Side-chain changes in a minibinder against a DUF5615 protein

The target was a DUF5615 domain-containing protein from Cyanophyceae: MAETGMLSRSDEEQLIWAFANQRVIYSFNTRDFYRIHTNWLERGNSHAGIILGQQNYSVGEQMRRLLSLISAKSAEEMQNQIEFLSAWNEE

The starting binder had 87 residues: QPDLAEAKLKVKAEGRQSIHIKPEPDPEEEDEEENERRDLEQARTARIIARLFVDGFGGTAETYDDGSVLLDITVTPEAAIALYLAA

Modelled complex:
């Protein structure tokens, strides 16, 4: 399927695909996506949103932080935003 | 218990969310065995998170050969609070 082929492409190609489908990207690759986000906004490009997690979060920690985020921001509010899970569910 | 979850979980948004959960190896890690272990662990975690979200919100989760998951859910306040308390 074409969708499977798109999912194996570069981070930028996946972000373009995600925007066309109104899909937020959740990734642990902070350096690549932060760089892409910055470059795209400087050039006037749009994306559907990026969520950056940390590899050492347990499943429960990821769930709580993701729930805090998606309960606070709609899909429309995530457009062109980069969100770090480290900023959500502060204990 | 809903009151405590509501105090921590500020539900201001609801509706459809579509999320691509993308496991990735660490590009700075040169140990191929450690990178493979992390990639597998992230893929397992992605499937668990997606299963829990679908169980709570409804919707769908599709898993792909690269370990990524496409999650399509409808966020509601009641389900978000219930999932938060269970996590």
């Amino acid at each position: 399927m074409a969708e499977t082929g798109m999912l194996s492409r570069s981070d930028e190609e996946q972000l373009i695909w995600a925007f066309a489908n109104q899909r937020v990207i959740y990734s642990f690759n902070t350096r690549d996506f932060y760089r892409i986000h910055t470059n795209w906004l400087e050039r006037g490009n749009s994306h559907a949103g990026i969520i950056l997690g940390q590899q050492n979060y347990s499943v429960g920690e990821q769930m709580r932080r993701l729930l805090s985020l998606i309960s606070a921001k709609s899909a429309e509010e995530m457009q062109n935003q980069i969100e770090f899970l480290s900023a959500w569910n502060e204990e | 218990q809903p009151d405590l979850a509501e105090a921590k979980l500020k539900v201001k948004a609801e509706g459809r969310q579509s999320i691509h959960i993308k496991p990735e190896p660490d590009p700075e890690e040169e140990d191929e065995e450690e990178n493979e272990r992390r990639d597998l662990e992230q893929a397992r975690t992605a499937r668990i998170i997606a299963r829990l979200f679908v169980d709570g919100f409804g919707g769908t989760a599709e898993t792909y050969d690269d370990g990524s998951v496409l999650l399509d859910i409808t966020v509601t306040p009641e389900a978000a609070i219930a999932l938060y308390l269970a996590a």

The site had two main parts. The target's strand at Val24 to Tyr26 paired, backbone to backbone, with binder residues 18 to 22. Nearby, a helical target surface bearing Val59, Met63, Leu66, Leu67 and Ile70 met the binder's helices, while a binder loop bonded to the backbone of target Ser71. All structures and binding effects described here were predicted by computation rather than measured. Each step made one mutation in the reference, the best binder up to that point.

In step 1, mutating valine 11 to asparagine was predicted to make the binder attach far less firmly. Val11 had only grazed target Ser71, and the variant could not be placed reliably on the target. Contacts therefore explained little, although valine may have helped shape its loop. Val11 stayed.

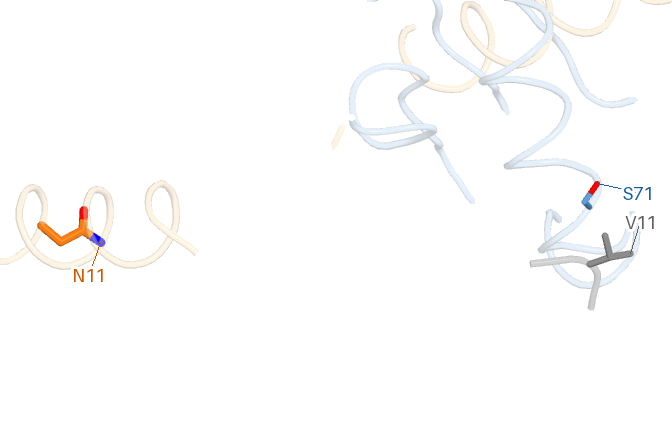
Valine 11 (gray) to asparagine (orange), with the variant laid onto the earlier pose and target Ser71 in blue. Throughout, dashed lines are the polar contacts of just the one model drawn; the discussion ignores those that don't recur across predictions.

In step 2, glutamate 28 to aspartate left predicted binding essentially unchanged. Glu28 had formed a salt bridge with target Arg31, whereas the shorter aspartate made no lasting contact. The bridge apparently contributed little, and the reference stood.

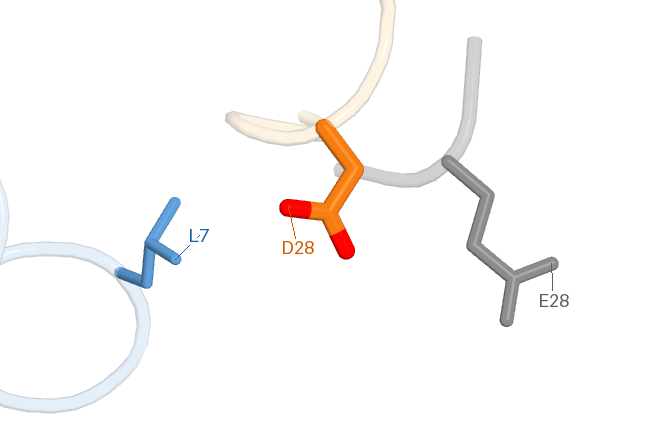
Glutamate 28 to aspartate, with the old binder laid onto the new pose and target Leu7 drawn.

In step 3, the predicted affinity conferred by alanine 87 to leucine exceeded that of the reference. The terminal alanine had rested against target Gly60. Leucine lay against target Met63 and Arg64 and kept the backbone hydrogen bond to Arg64. Its larger nonpolar surface probably covered this helix better, outweighing a lost hydrogen bond from binder Arg38 to target Gln55. This variant became the reference.

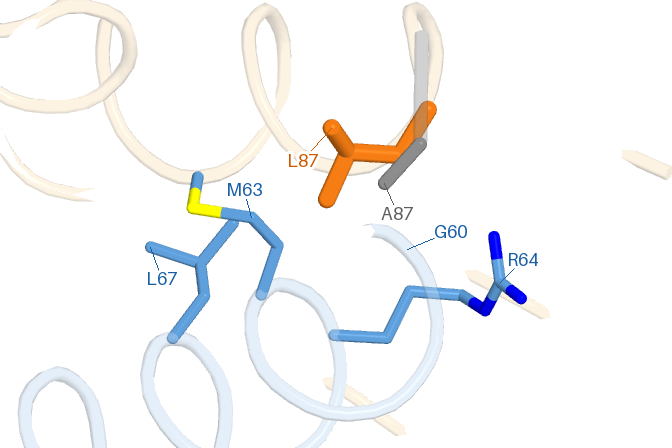
Alanine 87 to leucine, with target Gly60, Met63, Arg64 and Leu67.

With phenylalanine 53 to tryptophan, in step 4, the binder ranked far below the reference in predicted binding. Both rings reached from the first helix to target Met63, Leu66, Leu67 and Ile70. Elsewhere, binder Val75 lost target Ile70, while binder Ala13 gained contact with target Ser71. The bulkier indole may have crowded a site already filled by phenylalanine, which was retained.

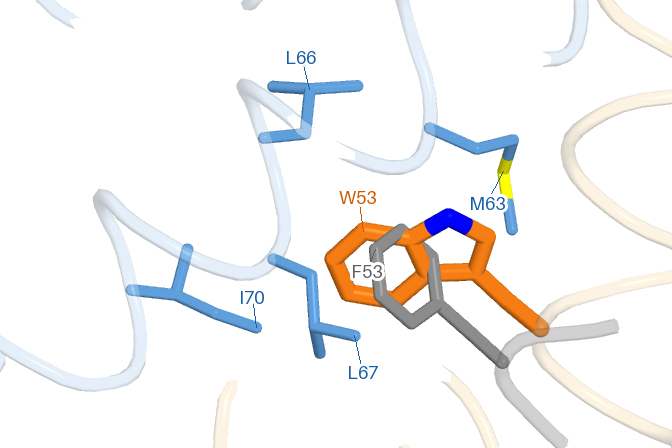
Phenylalanine 53 to tryptophan, with target Met63, Leu66, Leu67 and Ile70.

Carrying glutamine 17 to threonine, the binder of step 5 was expected to attach less firmly. Gln17, in the first strand, had touched target Ile70 and Ala75 and hydrogen-bonded to the backbone of target Lys73. Threonine, presumably too short, kept none of these contacts, and binder Ser18 also lost its hydrogen bond to target Arg23. Gln17 stayed.

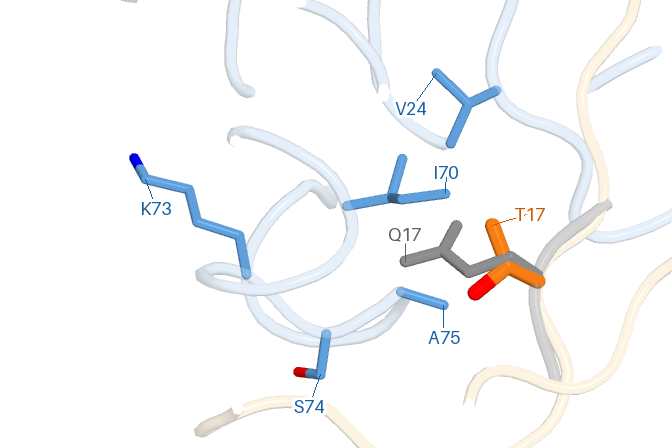
Glutamine 17 to threonine, with target Ile70, Lys73 and Ala75 among the residues drawn.

In step 6, histidine 20 to methionine was predicted to leave binding about as it was. Either side chain lay against target Trp17 and Ile25, and the backbone bonds to target Val24 and Tyr26 persisted. This strand position seemed not to need the histidine ring, but the mutation was not adopted.

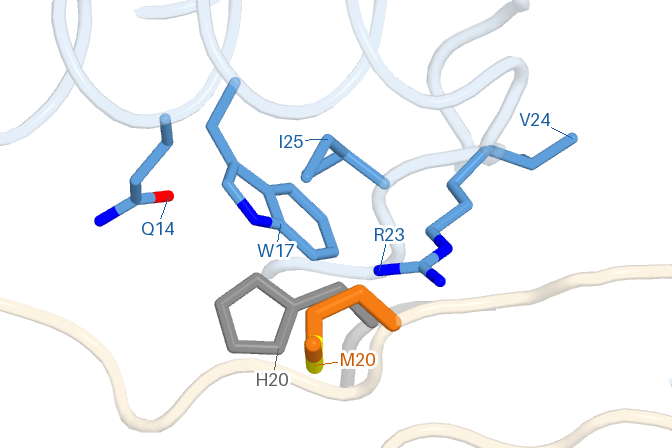
Histidine 20 to methionine, with target Gln14, Trp17, Arg23, Val24 and Ile25.

In step 7, the computed affinity with lysine 12 to phenylalanine trailed that of the reference by a wide margin. Binder Lys12 and Ala13 had both bonded through their backbones to target Ser71. Phenylalanine instead met target Ile70 and Ser74, the binder shifted, and both bonds disappeared, along with binder Leu9's contacts to target Leu67 and Ser68. New contacts along the strand apparently could not repay the loop's displacement, and Lys12 was kept.

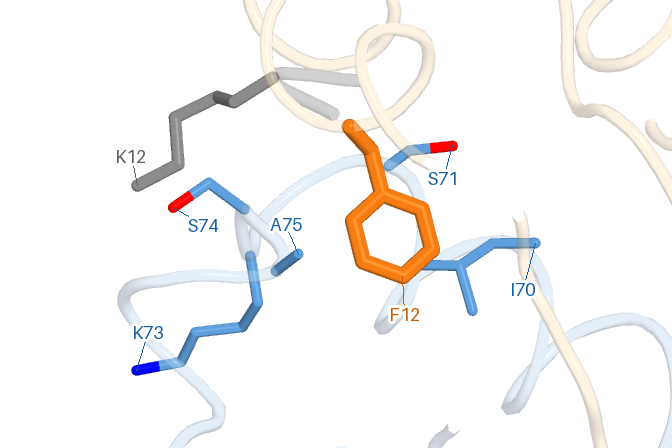
Lysine 12 to phenylalanine, with the old binder laid onto the new pose beside target Ile70, Ser71 and Ser74.

With lysine 22 to serine, in step 8, the binder was predicted to rank alongside the reference. Lys22, just past the first strand, had formed a salt bridge with target Asp11 and touched target Gln14 and Phe33. Serine traded these for a hydrogen bond to Gln14 and kept the backbone bond to target Tyr26. The exchange seemed even, and the reference stood.

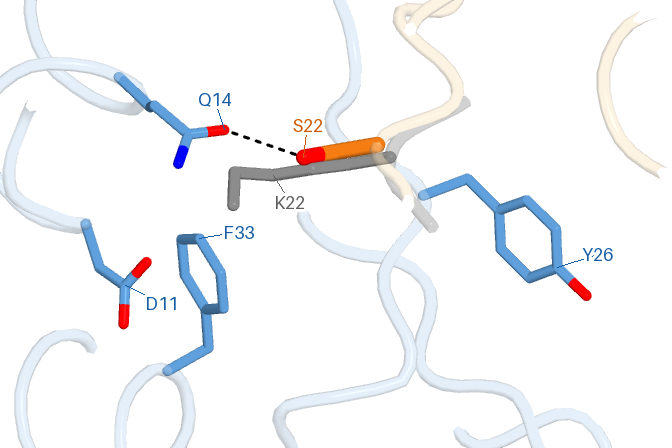
Lysine 22 to serine, with target Asp11, Gln14, Tyr26 and Phe33.

In step 9, aspartate 39 to phenylalanine was predicted to make the binder attach more firmly. Neither residue made a lasting target contact. Along the same helix, however, binder Arg38 gained a backbone hydrogen bond to target Gln55, binder Gln42 also met Gln55, and binder Ile48 met target Val59. The benefit was perhaps indirect, through the seating of this helix. Phe39 joined Leu87 in the reference.

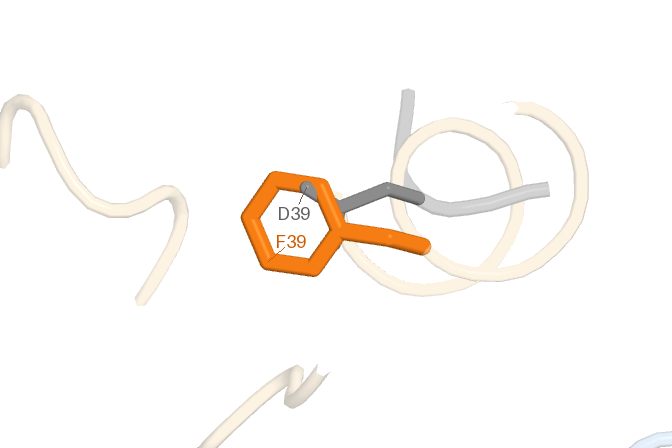
Aspartate 39 to phenylalanine, with no target residue near enough to draw.

In step 10, arginine 16 to histidine gave a binder of much the same predicted strength. Both residues, in the first strand, only brushed target Ala75, so there was probably little to gain or lose. Arg16 remained.

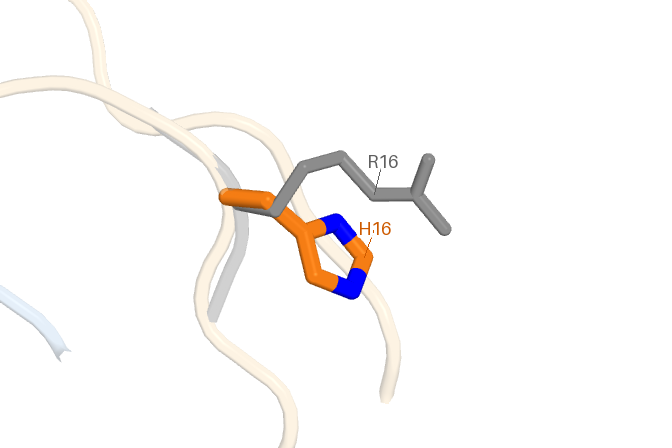
Arginine 16 to histidine, with no target residue close enough to show.

In step 11, the modelled affinity with lysine 8 to asparagine roughly equalled that of the reference. The lysine had made only glancing contact with target Glu90, and asparagine likewise skimmed target Glu90 and Glu91. The positive charge in this loop seemed dispensable, and the reference was unchanged.

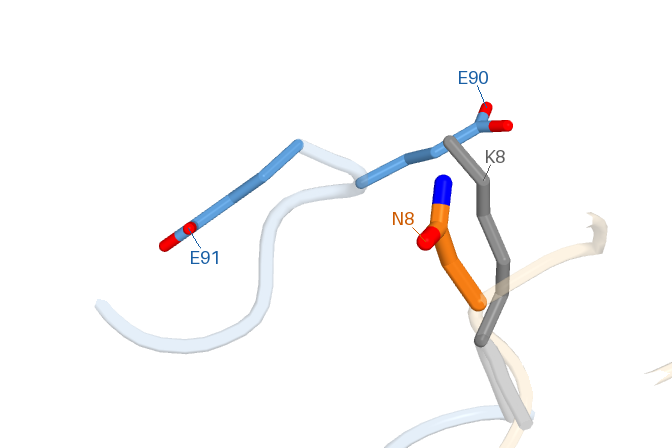
Lysine 8 to asparagine, with target Glu90 and Glu91.

With glutamate 24 to serine, in step 12, predicted binding stayed level with the reference. Glu24, in a loop, had hydrogen-bonded to target Asn29 but sat near the like charge of target Asp11. Serine removed that charge and bonded to target Ser27 instead. Any relief may have been offset by contacts lost along the binder's first helix. Glu24 stayed.

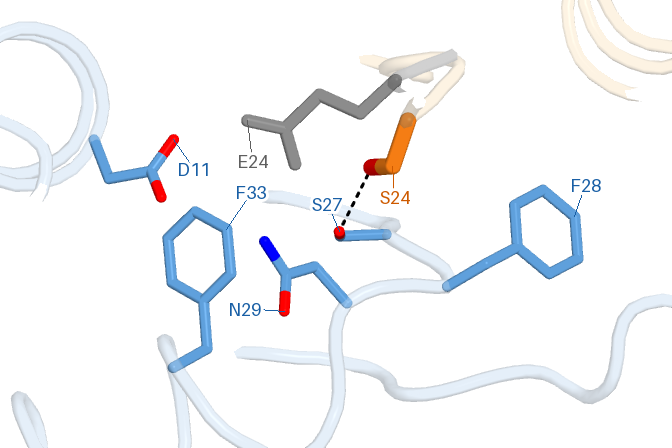
Glutamate 24 to serine, with target Asp11, Ser27, Phe28, Asn29 and Phe33.

Carrying aspartate 66 to tryptophan, the binder of step 13 was expected to attach with about equal firmness. The loop aspartate had no lasting partner, whereas tryptophan reached target Thr4 and Leu7. Binder Tyr84 gained a hydrogen bond to target Ser68, but binder Arg38 and Gln42 lost their links to target Gln55. Gains and losses plausibly cancelled, and the mutation was not kept.

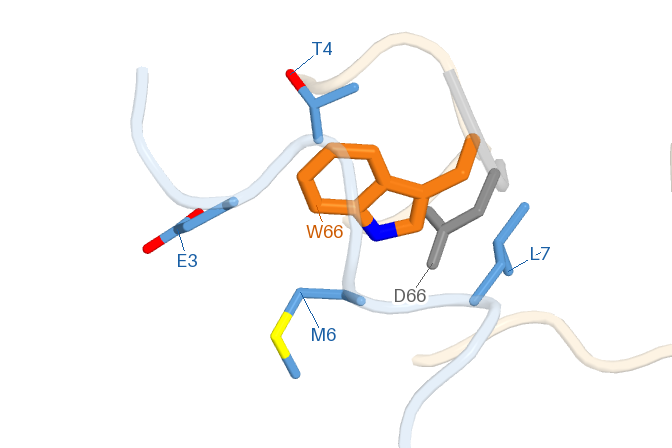
Aspartate 66 to tryptophan, with target Glu3, Thr4, Met6 and Leu7.

In step 14, histidine 20 to valine was predicted to make little difference. In this reference, histidine touched target Arg23 and Ile25, while valine touched target Trp17 and Ile25. As with methionine, the backbone pairing survived, suggesting that it mattered more than side-chain identity. His20 remained.

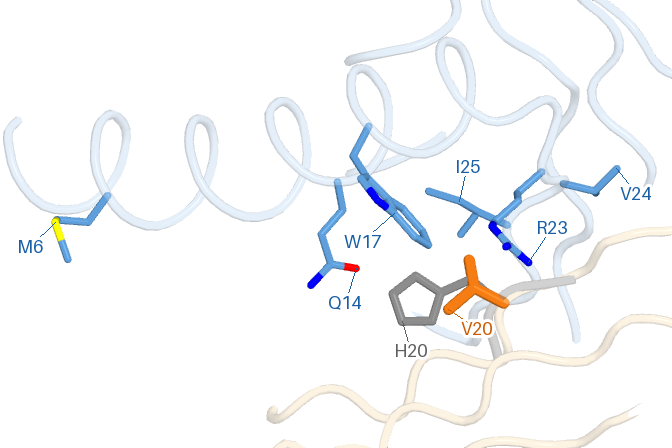
Histidine 20 to valine, with target Trp17, Arg23 and Ile25 among the residues drawn.

In step 15, the predicted affinity conferred by lysine 22 to leucine exceeded that of the reference. Leucine gave up the salt bridge to target Asp11 but kept the contacts with target Gln14, Phe33 and Tyr26. Binder Leu71 also gained a backbone hydrogen bond to target Arg23. Unlike serine, leucine still reached Phe33, and it probably avoided lysine's cost of drawing a charge partly out of water. Leu22 entered the reference.

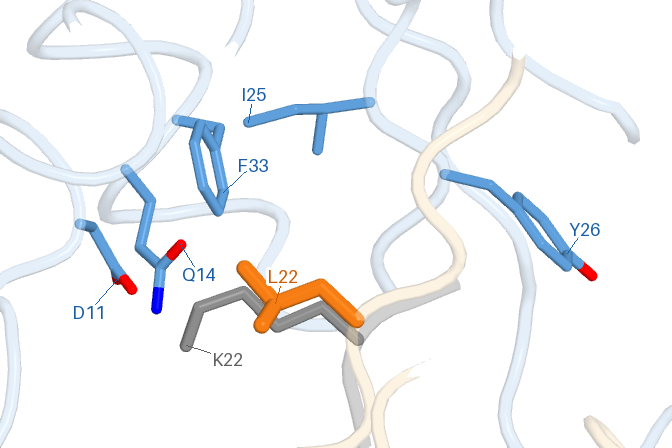
Lysine 22 to leucine, with target Asp11, Gln14, Ile25, Tyr26 and Phe33.

With alanine 13 to threonine, in step 16, the binder ranked alongside the reference in computed affinity. Both loop residues bonded to the backbone of target Ser71 and lay against target Ala72 to Ser74. Threonine added contact with Ser71, while binder Leu71 lost its bond to target Arg23. A little extra bulk seemed tolerable, but Ala13 stayed.

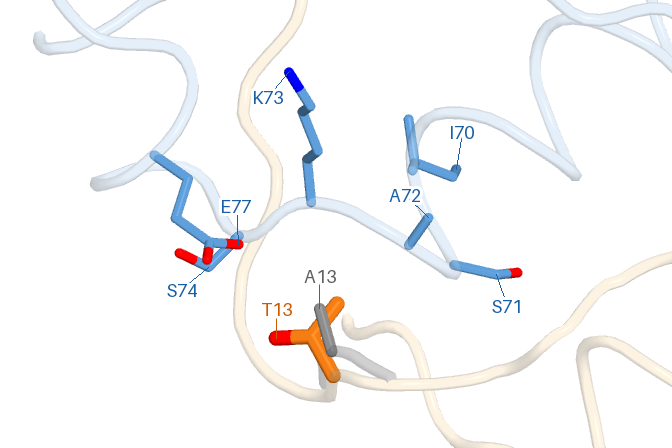
Alanine 13 to threonine, with target Ile70 to Ser74 and Glu77.

In step 17, leucine 22 to arginine was predicted to make the binder attach less firmly. Arginine restored the salt bridge to target Asp11 but lost target Phe33, and binder His20, Leu71 and Asp72 lost interactions with target Arg23. Together with the lysine and serine results, this suggested that an uncharged contact with Phe33 was worth more than the bridge. Leu22 was retained.

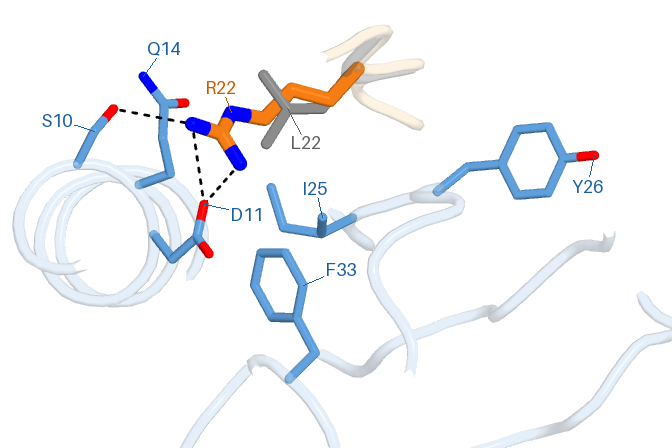
Leucine 22 to arginine, with target Asp11, Gln14, Tyr26 and Phe33 among the residues drawn.

The best design of the series carried Leu22, Phe39 and Leu87. Its interface was modelled with confidence, and it ranked far above the start in predicted binding. Its sequence was: QPDLAEAKLKVKAEGRQSIHILPEPDPEEEDEEENERRFLEQARTARIIARLFVDGFGGTAETYDDGSVLLDITVTPEAAIALYLAL

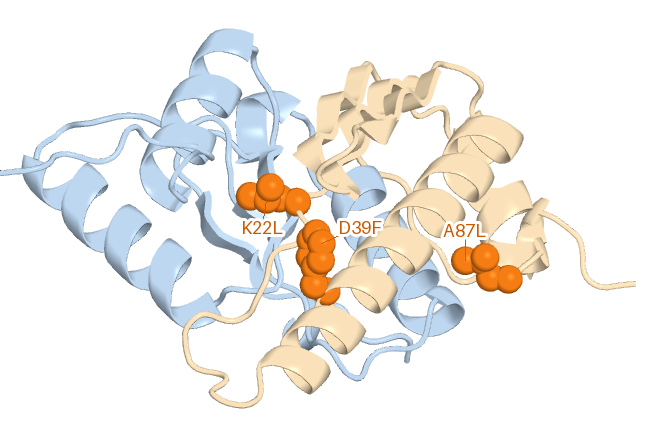
The final complex, with the target in pale blue, the binder in pale orange and the side chains that differ from the start as orange spheres.

Overall, the predictions favored a binder that kept two sets of backbone bonds, from residues 18, 20 and 22 to the target's strand and from residues 12 and 13 to target Ser71. Against the target's helical surface they favored phenylalanine at 53 and leucine at 87, amid binder Leu9, Ile49, Leu52, Phe57, Leu83 and Tyr84, which made contact but were not varied. They also preferred the long, polar glutamine at 17, the nonpolar leucine at 22 and, for less evident reasons, valine at 11 and phenylalanine at 39. Binder positions 8, 13, 16, 20, 24, 28 and 66 tolerated the mutations tried, and salt bridges to target Asp11 or Arg31 appeared to offer little. The changes to avoid were asparagine at 11, phenylalanine at 12 and tryptophan at 53, followed by threonine at 17 and arginine at 22.